The target is a DUF6898 domain-containing protein from Alphaproteobacteria, or possibly one domain of it. The site considered here spans β-strands and neighbouring helices, and mixes hydrophobic side chains with charged ones.

Target sequence: MSMQSKNITLNEVLIEFRTIGKVTRVSAIDPITNTEVVTVGDTSRGRKELARVAEQKLRYVLSRNIDKISG

Starting design, a 75-residue minibinder: NPGYSIIFEIDPNELSFLDPDGEPVFAEVEDGVVEVKSENEEIVREIRKAKSPEEAAEIIERYLRERGYDARLVQ

Predicted starting complex, target first:
């Protein structure tokens, strides 16, 4: 049992890529909470991998925001 | 060299990047107080040595480069 209880479910996430040279910035927005995160990564890693990380950051931030409210 | 760089960015007190396994690392460093989220316990221990986000970036750059990864700070 590794992930299920913290559980920010992301059904719709808006993803944007902006590439400058070897660096891609990825923004991920949760439209329900209007929370936006940005990550950067090497363009050569590919959009799928870069998007995955942006989504993971969004989950982390949303979870952290809930914890701050609760505690 | 895996053909990609590990790239990270400082946003005043925060640092974020992908570790070599593709798992995210997120850290906040302010006045010697460190909060870090990472699946890699060794990275957690290294980042906790930092007193500022800039020092955390230097520590991680060195850590990754010693292990054969290209690491770059972007603004």
């Amino acid at each position: 049992m590794s992930m299920q209880s913290k559980n920010i479910t992301l059904n719709e996430v808006l993803i944007e890529f902006r590439t400058i040279g070897k660096v891609t910035r990825v923004s991920a927005i949760d439209p329900i909470t209007n929370t936006e995160v940005v990550t950067v990564g090497d363009t050569s890693r590919g959009r799928k991998e870069l998007a995955r990380v942006a989504e993971q950051k969004l989950r982390y931030v949303l979870s952290r925001n809930i914890d701050k409210i609760s505690g | 060299n895996p053909g990609y760089s590990i790239i990270f960015e400082i946003d005043p007190n925060e640092l974020s990047f992908l570790d070599p396994d593709g798992e995210p690392v997120f850290a906040e460093v302010e006045d010697g107080v460190v909060e870090v989220k990472s699946e890699n316990e060794e990275i957690v221990r290294e980042i906790r040595k930092a007193k500022s986000p800039e020092e955390a970036a230097e520590i991680i750059e060195r850590y990754l480069r010693e292990r054969g990864y290209d690491a770059r700070l972007v603004q």

Every structure and binding effect described here is computed rather than measured. The starting design cannot be placed on the target with confidence.

Trial 1. True or false: S16V with K51V would cost the binder some binding?

Result: True, binding is predicted to fall. Valines replace polar residues in the binder's second strand and a loop. Neither design has a reliable pose, so contacts cannot explain the loss. The start remains the working design.

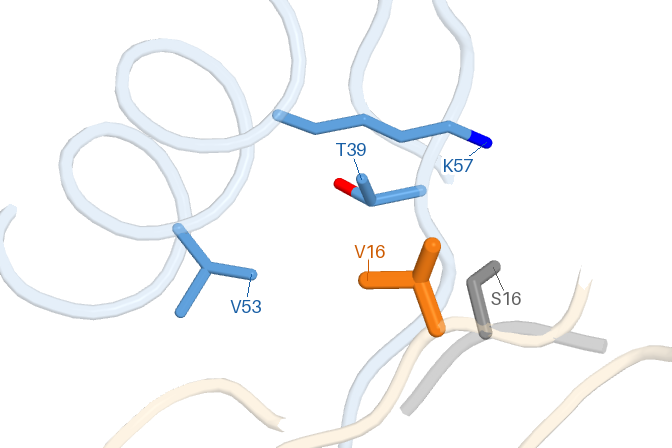
S16V near target Thr39, Val53 and Lys57, with the old side chain gray, the new one orange and target residues blue. Each close-up shows one of several predicted models, with close polar atoms joined by dashes; the description keeps to bonds found in a majority of the models.

Trial 2. What is the effect of E14D with L18Y on predicted binding?

Result: Negative. These second-strand substitutions shorten an acid and introduce an aromatic ring. Placement remains too uncertain to suggest a reason, and both are dropped.

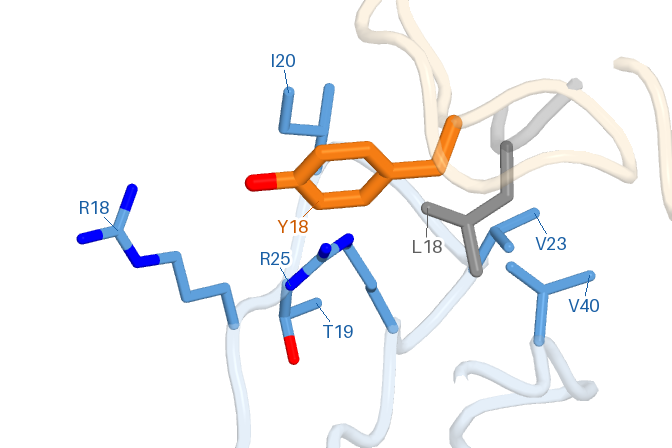
L18Y near target Ile20, Val23, Arg25 and Val40, with the old binder laid onto the new pose.

Trial 3. How does a variant with P24G and K37E compare with the working design?

Result: It is predicted to outperform it by far, and a credible pose appears. Gly24, in the binder's third strand, makes a backbone hydrogen bond to target Gln56. Glu37, in the fourth, hydrogen-bonds to target Ser5 and rests against target Tyr60. Removing proline may let the strand form properly, while glutamate may suit the basic target helix better than lysine. Neither effect is isolated, and both substitutions are kept.

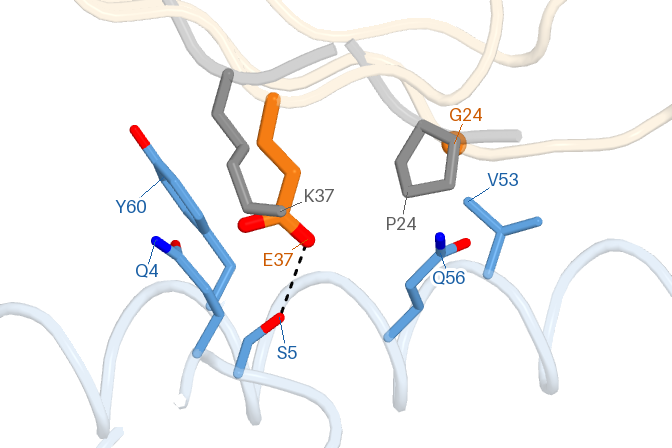
K37E and P24G beside target Ser5, Val53, Gln56 and Tyr60.

Trial 4. Does the variant with D21N and E35D bind more tightly than the working design?

Result: No, it is modelled as binding far less tightly, and the pose becomes unreliable. Binder Asp21, in a loop, has no persistent contact beforehand, whereas fourth-strand Glu35 lies against target Arg64. The shorter aspartate may not reach, though losing the loop's charge could also matter. Neither is kept.

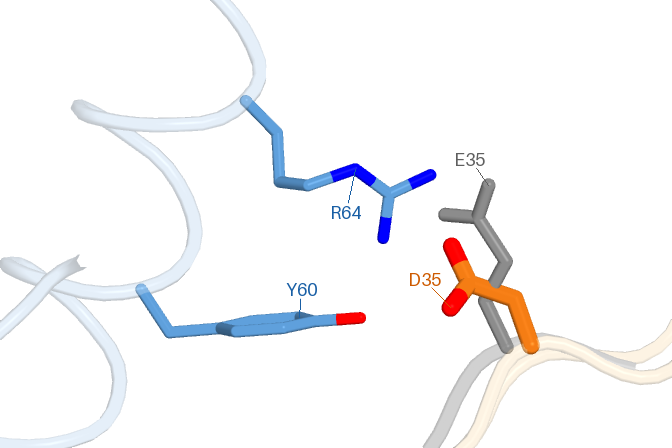
E35D near target Tyr60 and Arg64, with the variant laid onto the earlier pose.

Trial 5. Can you tell whether E9K, E35D and Q75N together damage the interface?

Result: Yes, predicted binding suffers badly, leaving no dependable pose. In the working design, first-strand Glu9 pairs with target Arg25 and touches target Val40, so lysine there may be repelled. Binder Glu35 is again shortened, while terminal Gln75 has no lasting contact to lose. E35D is common to two large losses but is not isolated. All three are discarded.

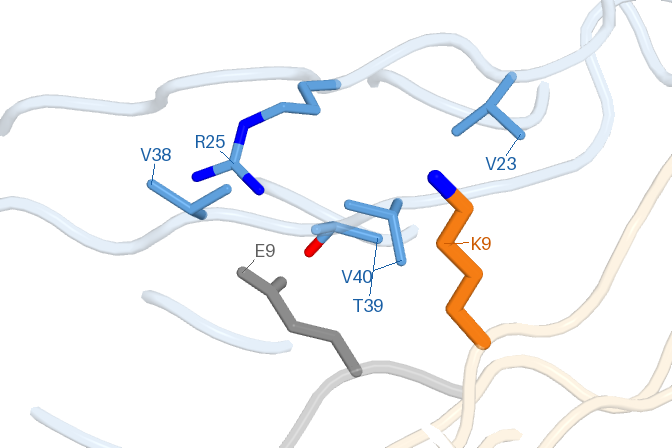
E9K near target Arg25, Val38 and Val40, with the variant laid onto the earlier pose.

Trial 6. How would you characterise the impact of E14M with E23R on the bound state?

Result: The modelled complex is stabilised. In the binder's second strand, Met14 settles against target Tyr60, where glutamate has no steady partner. Third-strand Arg23 gives up a salt bridge to target Arg52 and only grazes target Val53 and Gln56. Binder Glu28 gains a hydrogen bond to target Tyr60, while binder Ile7 leaves target Val40. The new contacts around the tyrosine plausibly outweigh the losses. Both substitutions are carried forward.

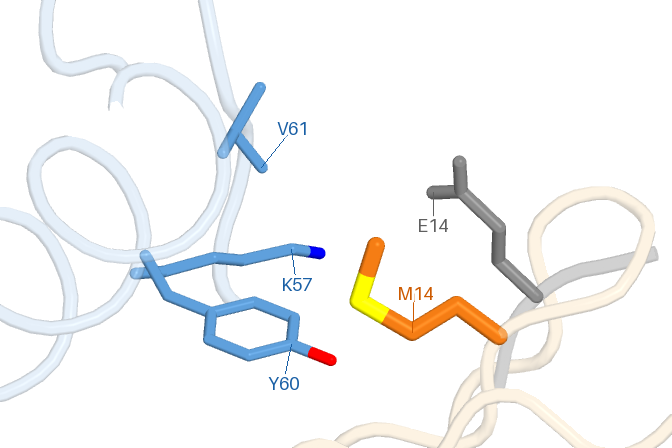
E14M beside target Lys57, Tyr60 and Val61.

Trial 7. True or false: E9Q with L18I would weaken binding?

Result: False; predicted binding improves. Binder Gln9 trades a salt bridge, by now with target Lys57, for hydrogen bonds to the backbone of target Val38 and Val40, and lies against target Thr39 and Val40. An amide can both donate and accept hydrogen bonds, which may suit an exposed strand edge. Binder Ile18 retains leucine's contacts with target Arg45 and Val53 but loses those with target Glu49 and Leu50. Elsewhere, binder Ile7 regains target Val40, and binder Glu28 adds a salt bridge to target Lys68. Both substitutions stay.

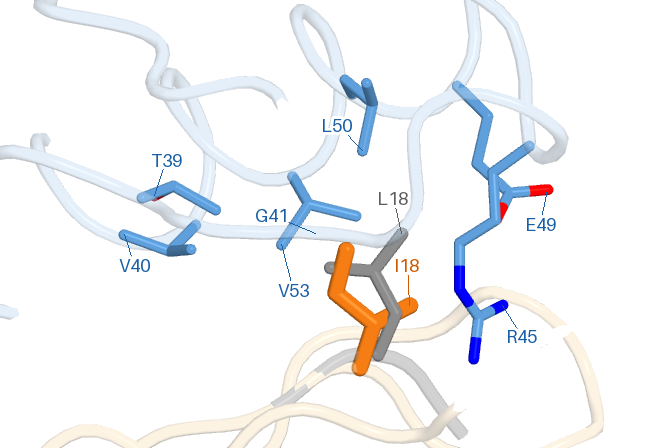
L18I among target Arg45, Glu49, Leu50 and Val53.

Trial 8. How do Y4D and E28M affect computed binding?

Result: Negatively. Binder Tyr4, in a loop, leans on target Asp42 and Arg45, whereas aspartate hardly reaches the surface. Third-strand Met28 still touches target Tyr60 and Arg64, but lacks glutamate's hydrogen bond to that tyrosine and its salt bridges to target Arg64 and Lys68. Either loss could be responsible, and the working design stands.

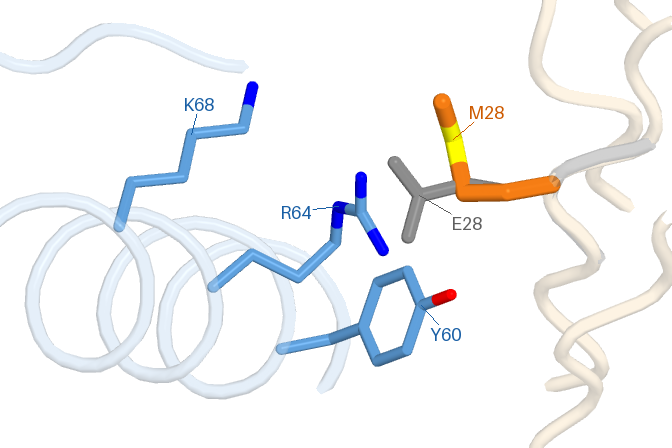
E28M facing target Tyr60, Arg64 and Lys68.

Trial 9. How does Q9L with S16D measure up to the working design?

Result: It is expected to underperform by a wide margin. Binder Leu9 touches target Val38 but cannot make glutamine's hydrogen bonds. Binder Asp16 turns serine's hydrogen bond with target Lys57 into a salt bridge, yet the pose shifts and bonds to target Gln56 and Lys68 disappear. One new charge pair apparently cannot compensate. Both are dropped.

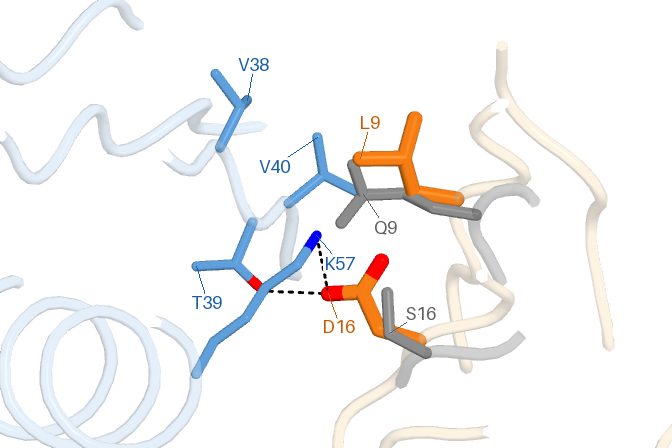
Q9L and S16D beside target Val38, Thr39, Val40 and Lys57.

Trial 10. Do I18N and G24Q give a tighter binder than the working design?

Result: No, predicted binding is far weaker, with no trustworthy pose. Asparagine removes the hydrophobic side chain that binder Ile18 sets against target Arg45 and Val53. Glutamine may crowd the spot where the backbone of binder Gly24 approaches target Gln56. Neither is retained.

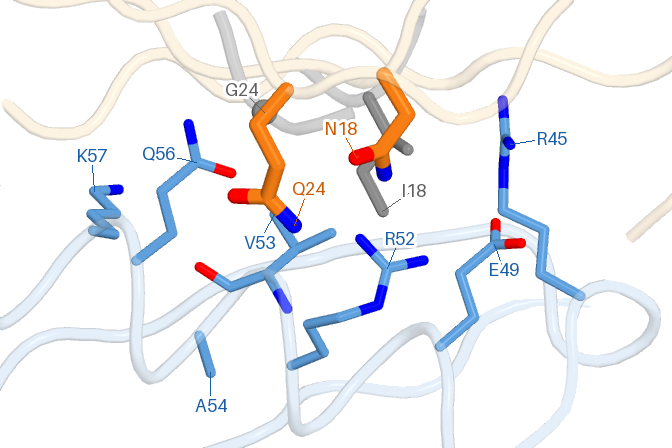
I18N and G24Q near target Arg45, Val53 and Gln56, with the variant laid onto the earlier pose.

Trial 11. Can you say whether S5T, P12D and V36I harm the interface?

Result: No, they are predicted to benefit binding. In the binder's loops, Thr5 keeps serine's backbone hydrogen bond to target Asp42, and position 12 still has no regular partner. Fourth-strand Ile36 newly brushes target Tyr60, and binder Glu35 now meets that ring too. These small changes do not clearly explain the gain. All three join the working design.

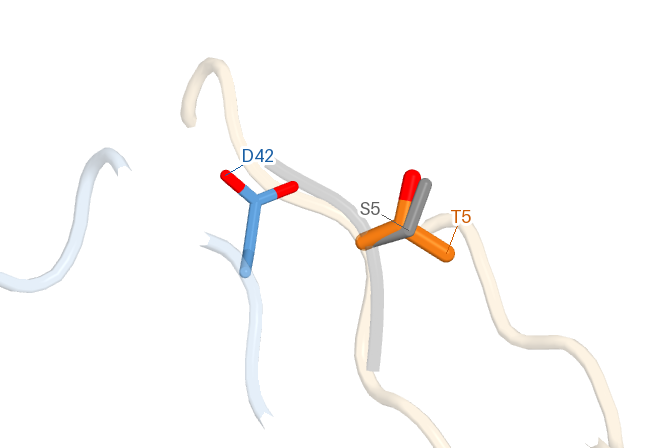
S5T next to target Asp42.

Trial 12. What do F26T and I36V do to the bound state?

Result: The modelled complex is strongly destabilised. Binder Phe26, in the third strand, covers target Gln56, Lys57 and Tyr60, while threonine reaches only the tyrosine. Binder Val36 loses isoleucine's light touch on that ring, and bonds to target Lys68 and Ser5 also vanish. The missing aromatic surface is the likelier cause, though it is not isolated. Both are rejected.

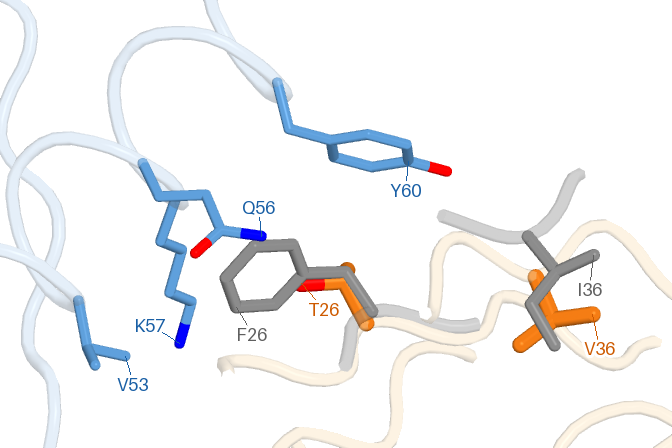
F26T and I36V near target Gln56, Lys57 and Tyr60.

Trial 13. True or false: I18W with G22Y would cost the binder some binding?

Result: True, much of the predicted binding is lost, along with any confident placement. Beforehand, binder Ile18 and third-strand Gly22 make backbone hydrogen bonds to target Arg45 and Arg52, respectively. Such close approaches probably leave little room for large rings. The working design is unchanged.

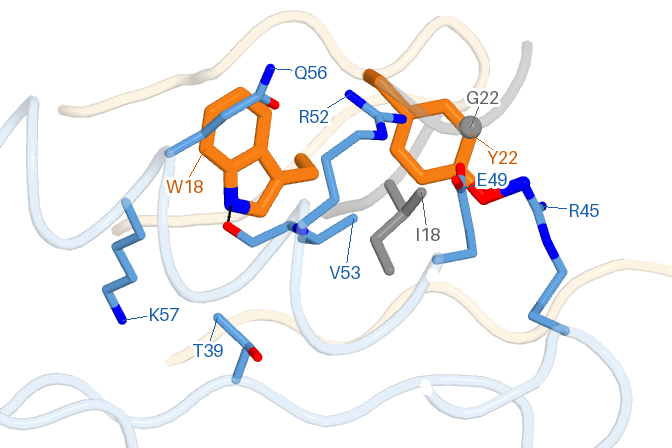
I18W and G22Y near target Arg45, Arg52 and Val53.

Trial 14. What is the predicted effect of Q9E with S16I?

Result: Negative, and strongly so. Binder Glu9 keeps a hydrogen bond to the backbone of target Val40 but loses the one to target Val38, consistent with a carboxylate's inability to donate. Binder Ile16 touches target Lys57 without serine's hydrogen bond. Either loss may contribute, and neither substitution is kept.

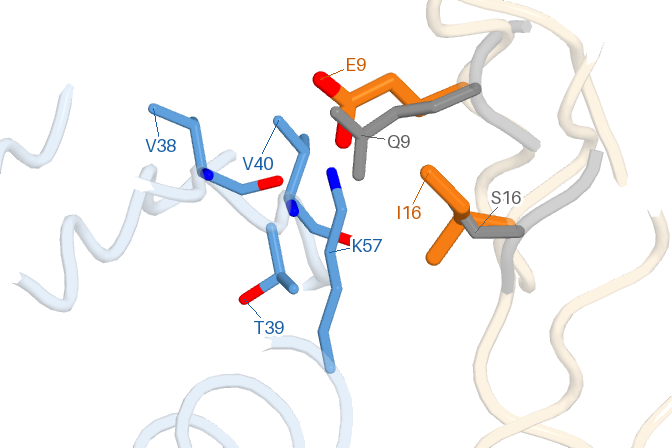
Q9E and S16I beside target Val38, Val40 and Lys57.

Trial 15. How does E28D with K49E fare against the working design?

Result: It is predicted to underperform. Binder Asp28 preserves the contacts with target Tyr60 and Arg64 but loses the salt bridge to target Lys68, presumably through shorter reach. Binder Glu35 also loses its packing. Position 49, in the binder's helix, has no stable target contact with either side chain. Both are set aside.

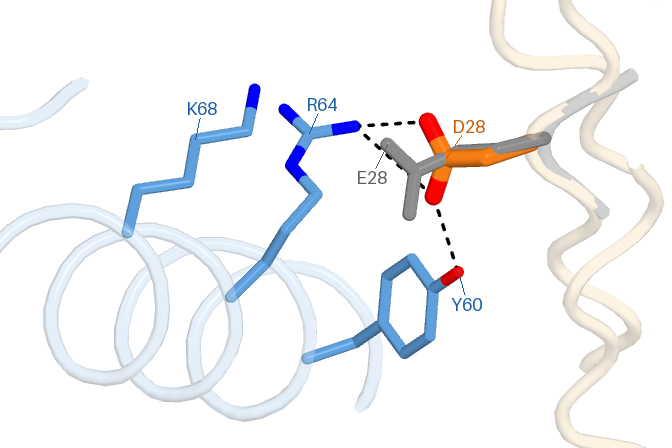
E28D facing target Tyr60, Arg64 and Lys68.

Trial 16. Does the variant with T5I and S16T bind more tightly than the working design?

Result: No, it is computed to bind less tightly. Binder Ile5 keeps the backbone bond to target Asp42, and binder Thr16 keeps the hydrogen bond to target Lys57 while adding packing there. However, binder Gln9 no longer lies against target Thr39 and Val40, so the extra bulk may nudge the strands out of position. Both are dropped.

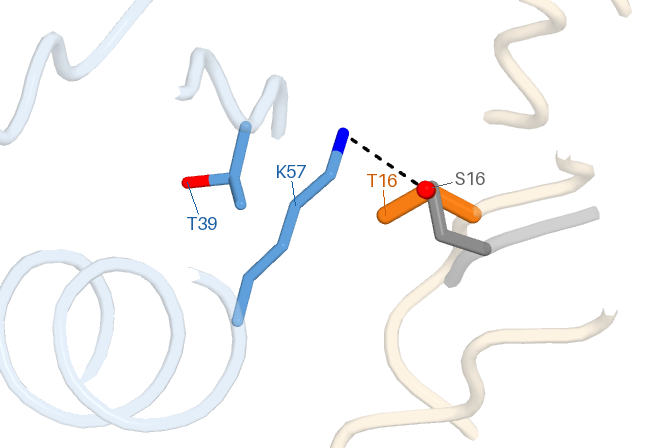
S16T near target Thr39 and Lys57.

The best design comes from trial 11 and carries S5T, E9Q, P12D, E14M, L18I, E23R, P24G, V36I and K37E. It is predicted to bind far better than the start, with a confidently modelled interface.

Final sequence: NPGYTIIFQIDDNMLSFIDPDGRGVFAEVEDGVVEIESENEEIVREIRKAKSPEEAAEIIERYLRERGYDARLVQ

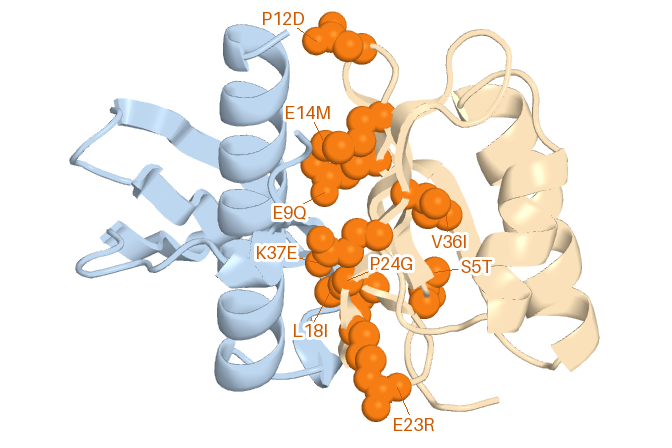
The final complex, with the target pale blue, the binder pale orange and side chains that differ from the start as orange spheres.

Since substitutions always come in groups here, the preferences at single positions are inferences. Along the target's strands, the predictions favor hydrophobic binder Ile7 and an amide, binder Gln9, that bonds to the backbone of target Val38 and Val40. Against target Arg45 to Lys57, they favor a medium aliphatic residue at binder position 18, a small hydroxyl at 16, and glycines at 22 and 24. Around target Tyr60 they favor binder Met14 and aromatic Phe26, together with glutamates at binder positions 28, 35 and 37, the first long enough to reach both target Arg64 and Lys68. Binder Tyr4 adds packing on target Asp42 and Arg45.

On the binder, the predictions disfavor shortening the glutamates at 28 and 35, removing the rings at 4 and 26, replacing the amide at 9, placing a polar or aromatic residue at 18, and adding bulk at 16, 22 or 24.